Fitting a nanobody to a DUF493 domain

How does a binder cover greasy side chains without stranding the polar groups beside them? The DUF493 domain-containing protein from Cytophagales poses that problem: aromatic and aliphatic residues lie along its helices, strands and C-terminal tail, close to charged side chains and a serine-rich loop.

Target sequence: MGTEEFYASLRQKLEETNQYPVMYMFKFIVPTLTNKAAEVTALFGKDANITSRQSSNGKFTSITVRLVMLSSDEIIEKYQQVGKIEGVIML

Starting nanobody (VHH): QVQLVESGGGLVQPGGSLRLSCAASGFDFSRMLENWYRQVPGQGLEWVTSIGPFGFASYADSVKGRFTVSRDNPKSTVSLQMNSLKPEDTGVYYCMAIDVDDFDQLHWGQGTQVTVSS

Predicted starting complex, target first:
Amino acid sequence: MGTEEFYASLRQKLEETNQYPVMYMFKFIVPTLTNKAAEVTALFGKDANITSRQSSNGKFTSITVRLVMLSSDEIIEKYQQVGKIEGVIML
Amino acid sequence: QVQLVESGGGLVQPGGSLRLSCAASGFDFSRMLENWYRQVPGQGLEWVTSIGPFGFASYADSVKGRFTVSRDNPKSTVSLQMNSLKPEDTGVYYCMAIDVDDFDQLHWGQGTQVTVSS
Repeated sequence: MGTEEFYASLRQKLEETNQYPVMYMFKFIVPTLTNKAAEVTALFGKDANITSRQSSNGKFTSITVRLVMLSSDEIIEKYQQVGKIEGVIML
Repeated sequence: QVQLVESGGGLVQPGGSLRLSCAASGFDFSRMLENWYRQVPGQGLEWVTSIGPFGFASYADSVKGRFTVSRDNPKSTVSLQMNSLKPEDTGVYYCMAIDVDDFDQLHWGQGTQVTVSS
């Protein structure tokens, strides 16, 4: 599945499953002890509720971002912005 | 009770293809990061690919462009399409699920053998 086809499918699912505005939850996994967590969190403003938790071996950090999103387009834009950061697993 | 069952392994010639499947039961599949790992003879366990609940996929450099992971949440299955197989892809392939909110809960399948032999 190509990248454009993937995002078109994701947009459709987001529109079918949510009413906007929605409190959306993003989840990401990054390596601990890198700048990646800071790079991810910098993409979200002060209105986002951001929490994190390390894996049991301490090598990875799970980042949860809760933020009110006004549209499926805004959600997709955030995924595209985070996707440019190498080494981030988008959940 | 949580179960992951892999299938689809076998013997294939170099350049060939296989499709692995992982059937999941006993947990909320929609909340899981699904992973494929492989045990290559003489090497440790190697991460192959991951796919998140929304279908975002990540791949090891050694398989990019050759392997495609997919998931079907309604059917609680993860699939791995392996193309252009090489002898170095030989190994036991494991499906692994991890709760995105609780990284301490790992669920492993029993593995399926993939043999790429000329």

All structures and outcomes here come from a prediction model's assessment of each interface, not from measurement. Numbering runs sequentially along each chain, without an antibody scheme. Replacements are always in the binder, and each mutant is built on and compared with the incumbent, the best design so far.

1. What does L33→K + F56→M do? Result: the mutant is a poorer predicted binder. In the incumbent, L33 in CDR1 rests on the target's I89 and L91, while F56 in CDR2 lies against the target's F6, Y7, L10, Y79 and M90. Adding charge and removing a ring could each disturb this nonpolar contact, but the mutant has no reliable pose to inspect.

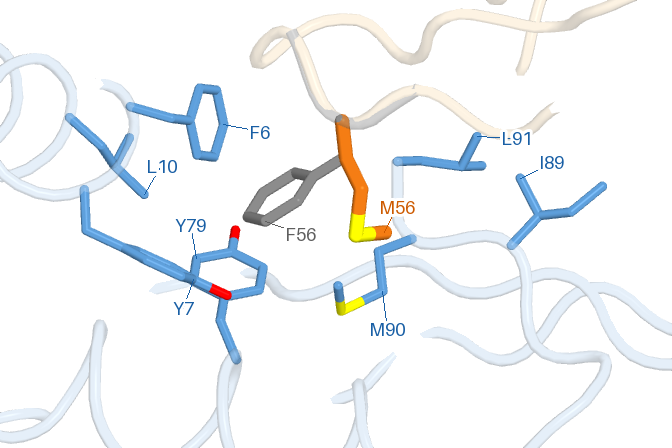
F56→M, overlaid on the earlier pose near target F6, Y7, L10 and Y79, with the old side chain gray, the new one orange and target residues blue. Only one of the repeated predictions is pictured each time, with dashes for its possible hydrogen bonds; some don't hold up in repeat predictions, and the text doesn't count them.

2. How does L33→W + P53→G + S58→A fare? Result: it scores below the incumbent. The model cannot place it with confidence. Tryptophan may crowd the target's I89 and L91, and glycine removes the CDR2 proline ring that sat on L91. The binder's S58 only grazed target I89.

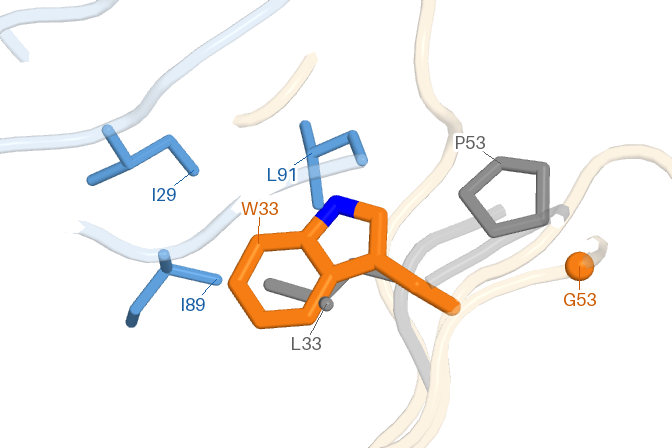
L33→W and P53→G with target I29, I89 and L91.

3. What about G55→F + D101→Q + D102→W? Result: the combination is predicted to be deleterious. In CDR3, D101 formed a salt bridge with target K27 and a backbone hydrogen bond to target R53. Neutral glutamine cannot keep the charge pairing, and the other replacements put large rings at marginal contacts. With the pose uncertain, the cause stays open.

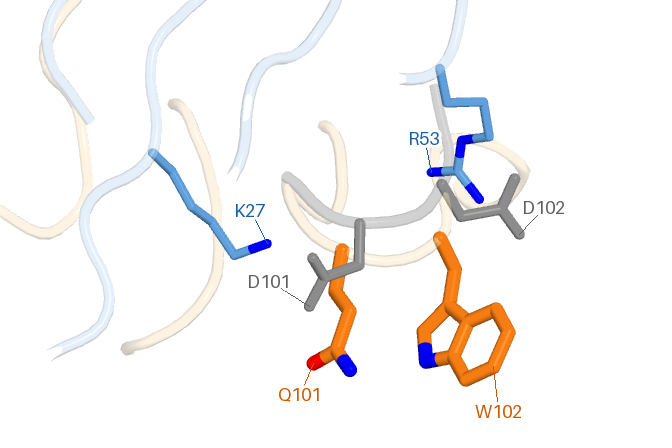
D101→Q and D102→W, overlaid on the earlier pose beside target K27 and R53.

4. Where does P53→Y + D102→R + D104→S land? Result: it comes out behind in the prediction, with no dependable pose. The binder's D104 hydrogen-bonded to target S56, including its backbone, and a shorter serine may not reach. Arginine also brings positive charge near target R53, while tyrosine demands more room than proline.

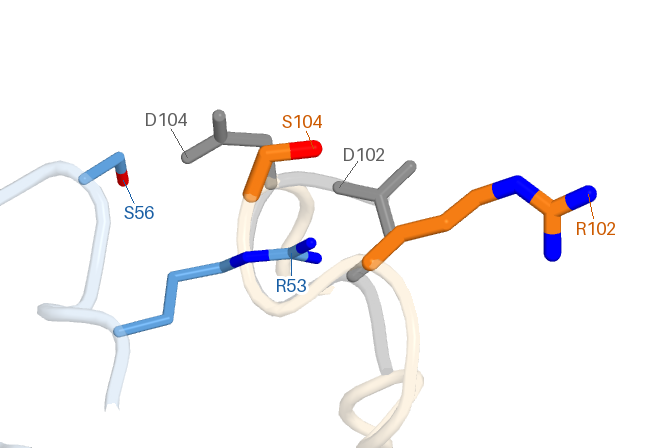
D104→S and D102→R with target R53 and S56.

5. What happens with F56→M + F103→H? Result: the pair scores below the incumbent. F103 in CDR3 lay across the target's I29, S55 and S62, and histidine is smaller and more polar. Weakening two nonpolar contacts at once could explain why the model finds no convincing arrangement.

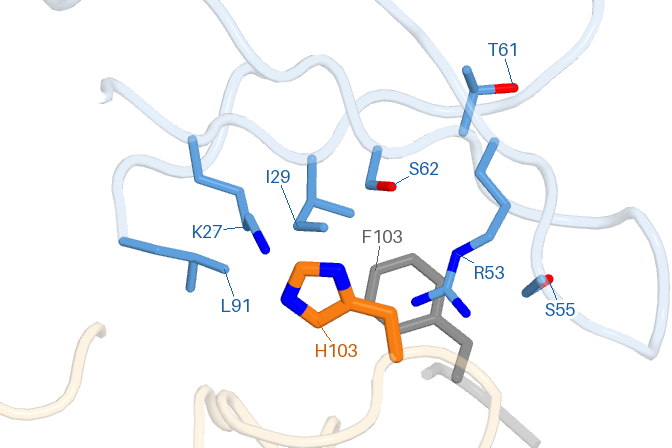
F103→H among target I29, S55, S62 and their neighbors.

6. How does CDR2 respond to G55→V + F56→V? Result: the change is predicted to be deleterious, and the docking becomes uncertain. Valine probably cannot span the target's helical patch as the binder's F56 did. Next door, it also restricts a backbone that glycine left free to turn.

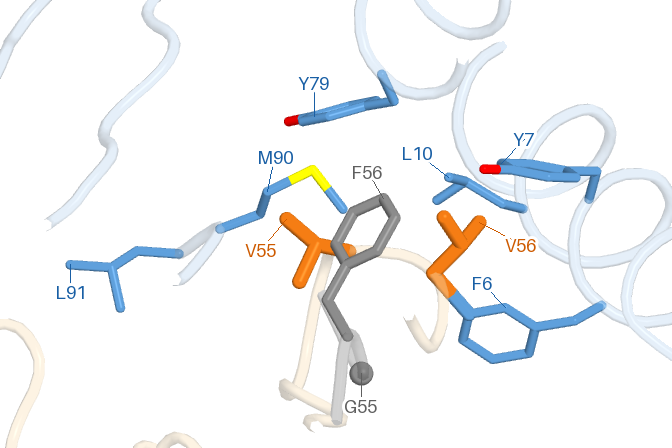
F56→V and G55→V near target F6, Y7, L10 and Y79.

7. What comes of L33→I + F54→L + F56→T? Result: a poorer predicted binder. The binder's F54 touched target L10 and L91, so both CDR2 rings give up established contacts, and threonine is a small, polar substitute at 56. No trustworthy pose shows which replacement matters.

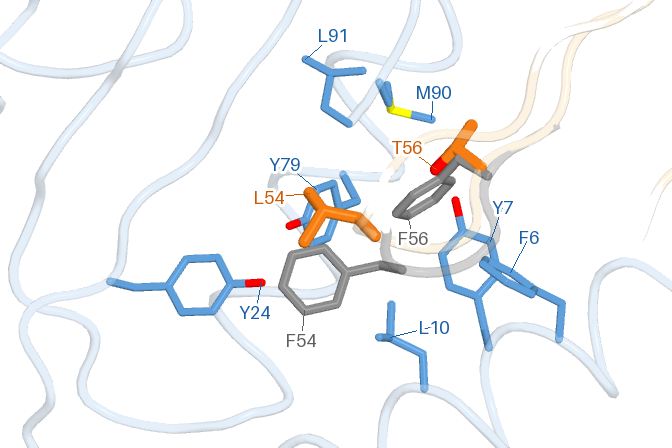
F56→T and F54→L, overlaid on the earlier pose near target F6, L10, Y79 and L91.

8. And L33→R + F54→L? Result: this mutant falls behind in the prediction and lacks a settled pose. The binder keeps F56, but arginine brings a long, charged side chain to where leucine met the target's I89 and L91. That mismatch is plausible, though F54→L could contribute.

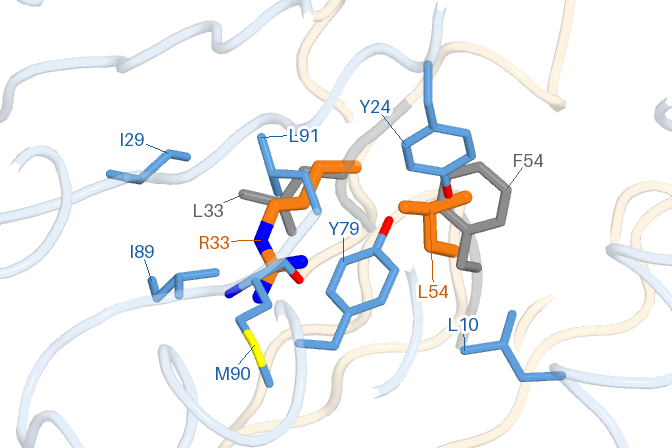
L33→R and F54→L, overlaid on the earlier pose near target L10, I89 and L91.

9. What is the effect of L33→M + F56→Y? Result: it scores below the incumbent. Both replacements are conservative, yet the model loses confidence in the complex. Tyrosine's hydroxyl may lack room or a partner among the target's F6, Y7 and Y79, or methionine may fit poorly against target I89 and L91.

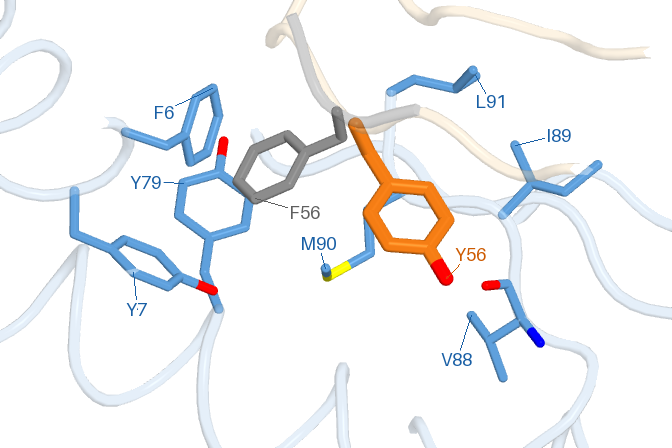
F56→Y, overlaid on the earlier pose near target F6, Y7, Y79 and M90.

10. How does S58→N + I98→L + F103→L fare? Result: it is a better predicted binder and becomes the incumbent. The binder's L103 keeps phenylalanine's partners, target I29, S55 and S62, so this contact needs no ring. L98 now brushes target I29, N58 skims target V88 as well as I89, and the unchanged D104 settles against target S56. A snugger CDR3 may explain the gain, but no replacement is tested alone.

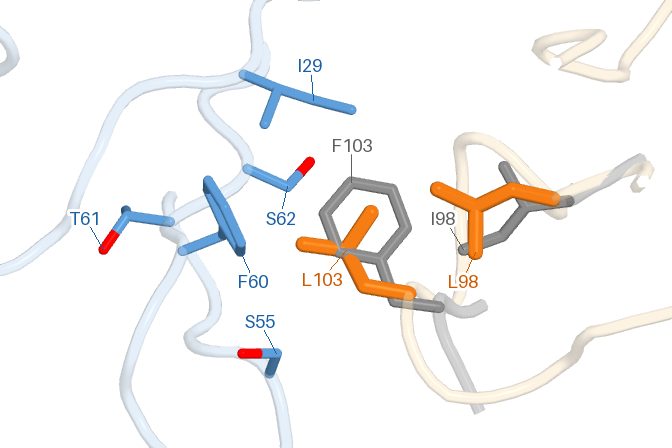
F103→L and I98→L with target I29, S55, F60 and S62.

11. What does L33→F + F54→Y + G55→A do? Result: it scores far below the new incumbent. Each replacement adds bulk, at 33 and 54 against the target's tail around L91, and at 55 near target F6. Crowding is a reasonable guess, though the predicted pose is too doubtful to confirm it.

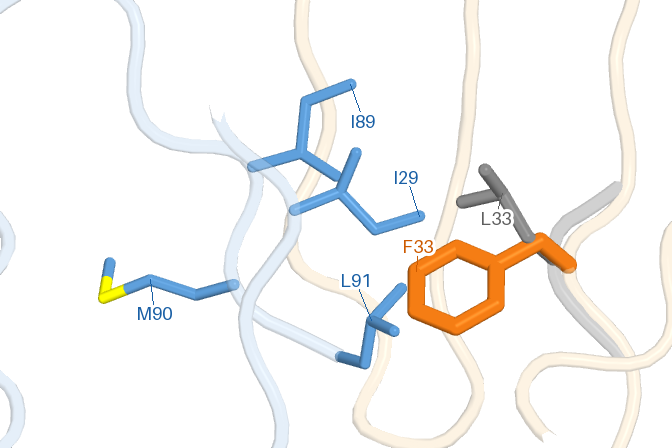
L33→F, overlaid on the earlier pose beside target I89, M90 and L91.

12. What about G55→F + V100→L? Result: the pair is predicted to be strongly deleterious, and no credible pose emerges. V100 in CDR3 already reached target L91, so a longer leucine may overfill that space. Binder position 55 may also depend on glycine's small size or flexibility.

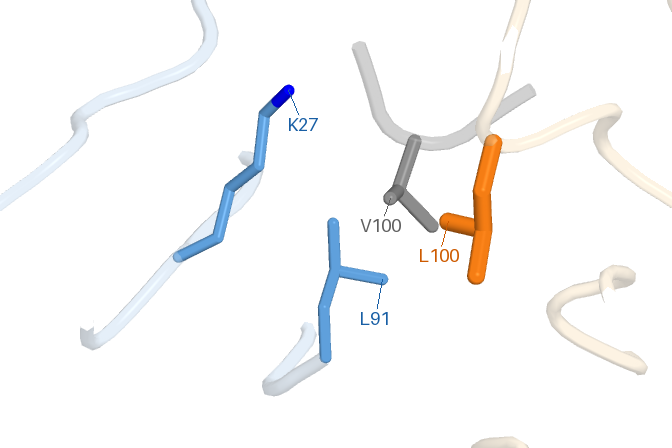
V100→L with target K27 and L91.

13. Where does L98→F + D101→E land? Result: far behind in the prediction. Glutamate retains the charge that paired with target K27 but holds it farther out, and phenylalanine enlarges a residue that only skimmed target I29. Either could upset CDR3, and the model offers no firm placement to distinguish them.

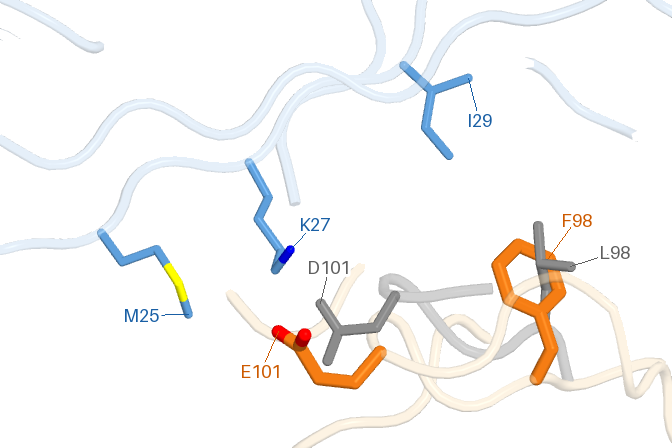
D101→E and L98→F, overlaid on the earlier pose near target M25, K27 and I29.

14. What happens with L98→Y + V100→E + D104→R? Result: the mutant is a much poorer predicted binder, with its pose unresolved. Arginine cannot accept hydrogen bonds from target S56 as aspartate can. Glutamate puts charge at a nonpolar contact with target L91, and tyrosine adds bulk near target I29, so all three are suspects.

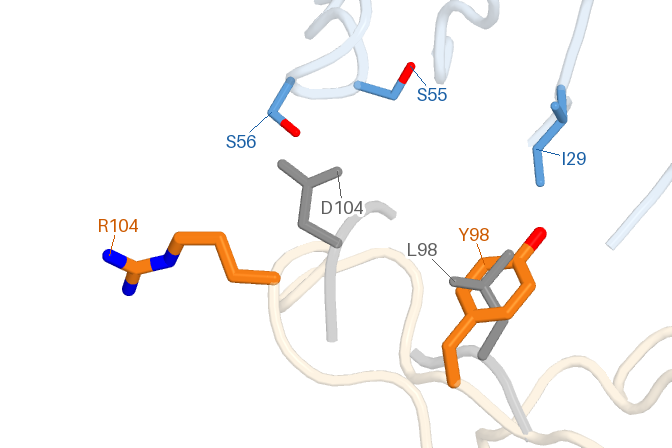
D104→R and L98→Y, overlaid on the earlier pose near target I29, S55 and S56.

15. How does L33→F + F56→N + L103→I turn out? Result: it scores well below the incumbent, without a reliable docking geometry. A small amide seems a poor substitute for the ring on the target's helical patch. The mutant also enlarges binder residue 33 and shifts the branch point of the side chain facing target I29 and S62.

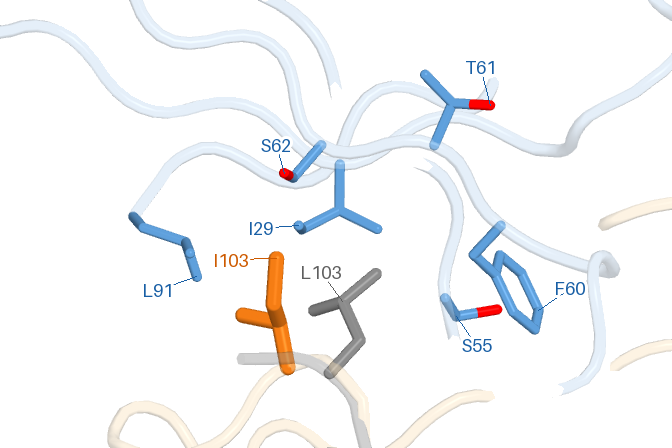
L103→I near target I29, S55, F60 and S62.

16. What comes of D28→I + L33→A in CDR1? Result: the pair comes out far ahead in the prediction and is carried forward. The binder's A33 keeps target I89 but releases L91, and the pose shifts. Framework W47 now meets target E86 and G87, and binder F56 takes up target L91 as F54 lets go. The salt bridge between binder D101 and target K27 disappears, so this pose does not require it. Alanine may make room for the new seating, though I28, which has no steady contact, could act indirectly.

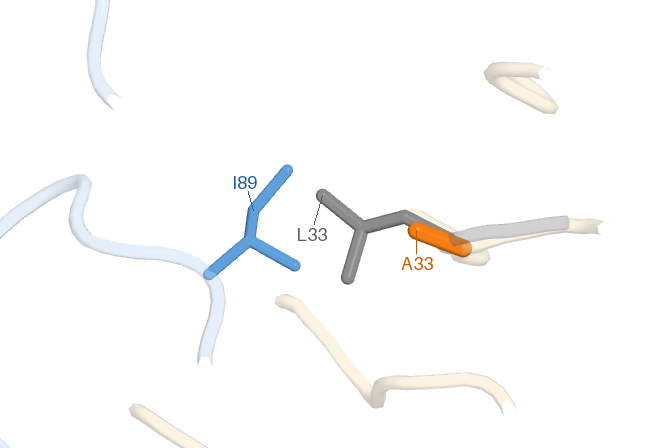
L33→A beside target I89, with the old binder laid onto the new pose.

17. What is the effect of E34→M + F54→E + A57→T? Result: it is predicted to be beneficial and becomes the incumbent. Binder residue 54 only grazes target F6 and L91, before and after, which may be why it tolerates a charge. T57 adds a light touch on target T3 to one on M90, and M34 makes no steady contact. These small differences do not explain the gain.

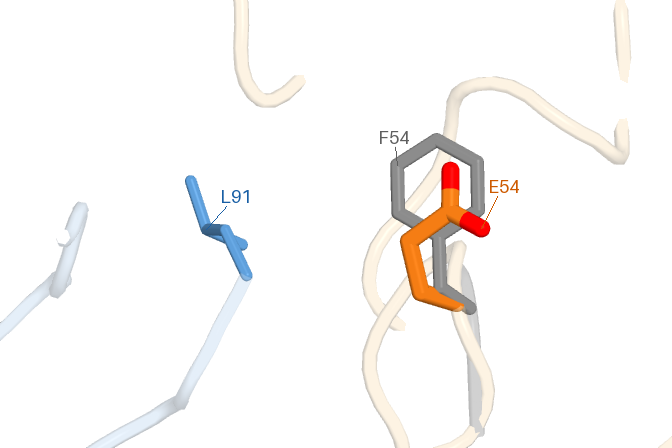
F54→E beside target L91.

18. How does A33→S + F56→M fare? Result: it is a far poorer predicted binder. The binder's S33 still meets target I89. M56 keeps target F6, Y79 and M90 but loses Y7, L10 and L91. That suggests a flexible chain cannot cover the patch as a broad ring does, although serine's polarity may also cost something.

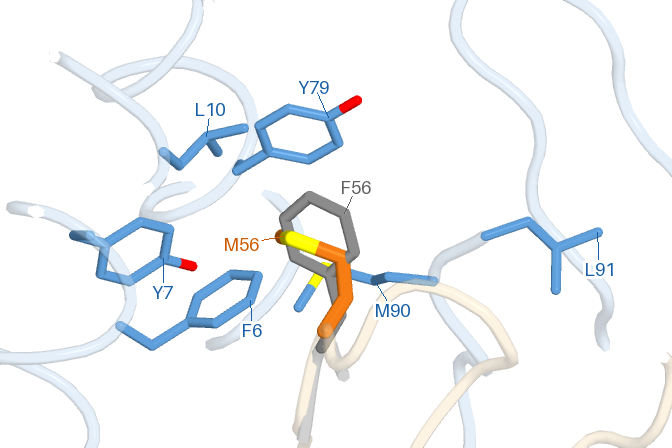
F56→M with target F6, Y7, L10, Y79, M90 and L91.

19. And F56→I + D104→T? Result: the mutant scores far below the incumbent. Like methionine, I56 misses target Y7, L10 and L91. T104 still touches target S56 but loses aspartate's hydrogen bonds to target S56 and N57. The binder's A33 and L98 also part from target I89 and F60, respectively, and a new contact between binder N58 and target M90 apparently cannot compensate.

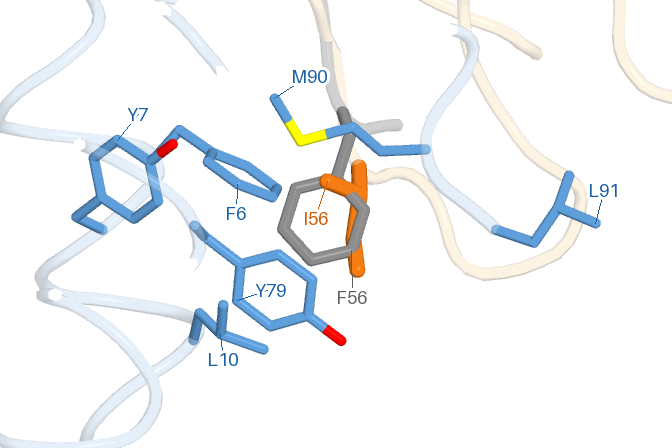
F56→I with target F6, Y7, L10, Y79, M90 and L91.

The best design is mutant 17, a far better predicted binder than the start, with a confidently modelled interface. It carries D28→I + L33→A + E34→M + F54→E + A57→T + S58→N + I98→L + F103→L.

Final sequence: QVQLVESGGGLVQPGGSLRLSCAASGFIFSRMAMNWYRQVPGQGLEWVTSIGPEGFTNYADSVKGRFTVSRDNPKSTVSLQMNSLKPEDTGVYYCMALDVDDLDQLHWGQGTQVTVSS

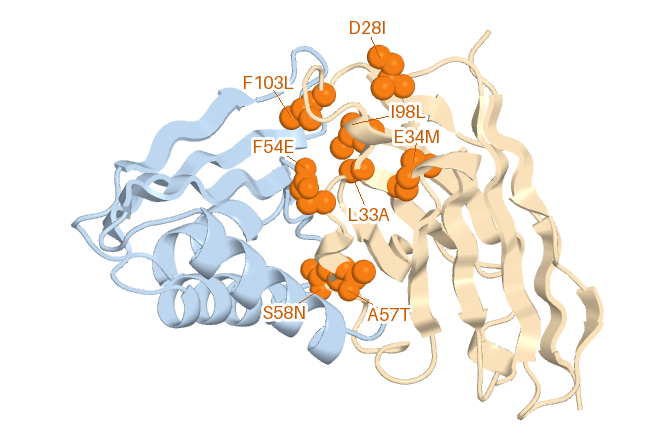
The final complex, with the target pale blue, the binder pale orange and side chains that differ from the start as orange spheres.

So what does this target want? The predictions favor phenylalanine at binder position 56, covering the target's F6, Y7, L10, Y79, M90 and L91. Every mutant that replaces it falls behind, though always with other changes present. Nearby, they favor a small alanine at 33 against target I89, and proline at 53 against target L91.

In CDR3, the favored nonpolar side chains are aliphatic: M96, L98, V100 and L103 together cover the target's I29, F60, S62 and L91. Polar groups serve the target's loops, with binder D104 hydrogen-bonding to S56 and N57, and binder N58 to the backbone of I85 and V88. Framework W47 and D61 both meet target E86, where D61 makes a backbone hydrogen bond despite the like charges.

The predictions argue against bulk or charge at binder position 33, replacing G55, rings at 98, and giving up F56 or D104. Since replacements always come in groups, these are preferences inferred from combinations.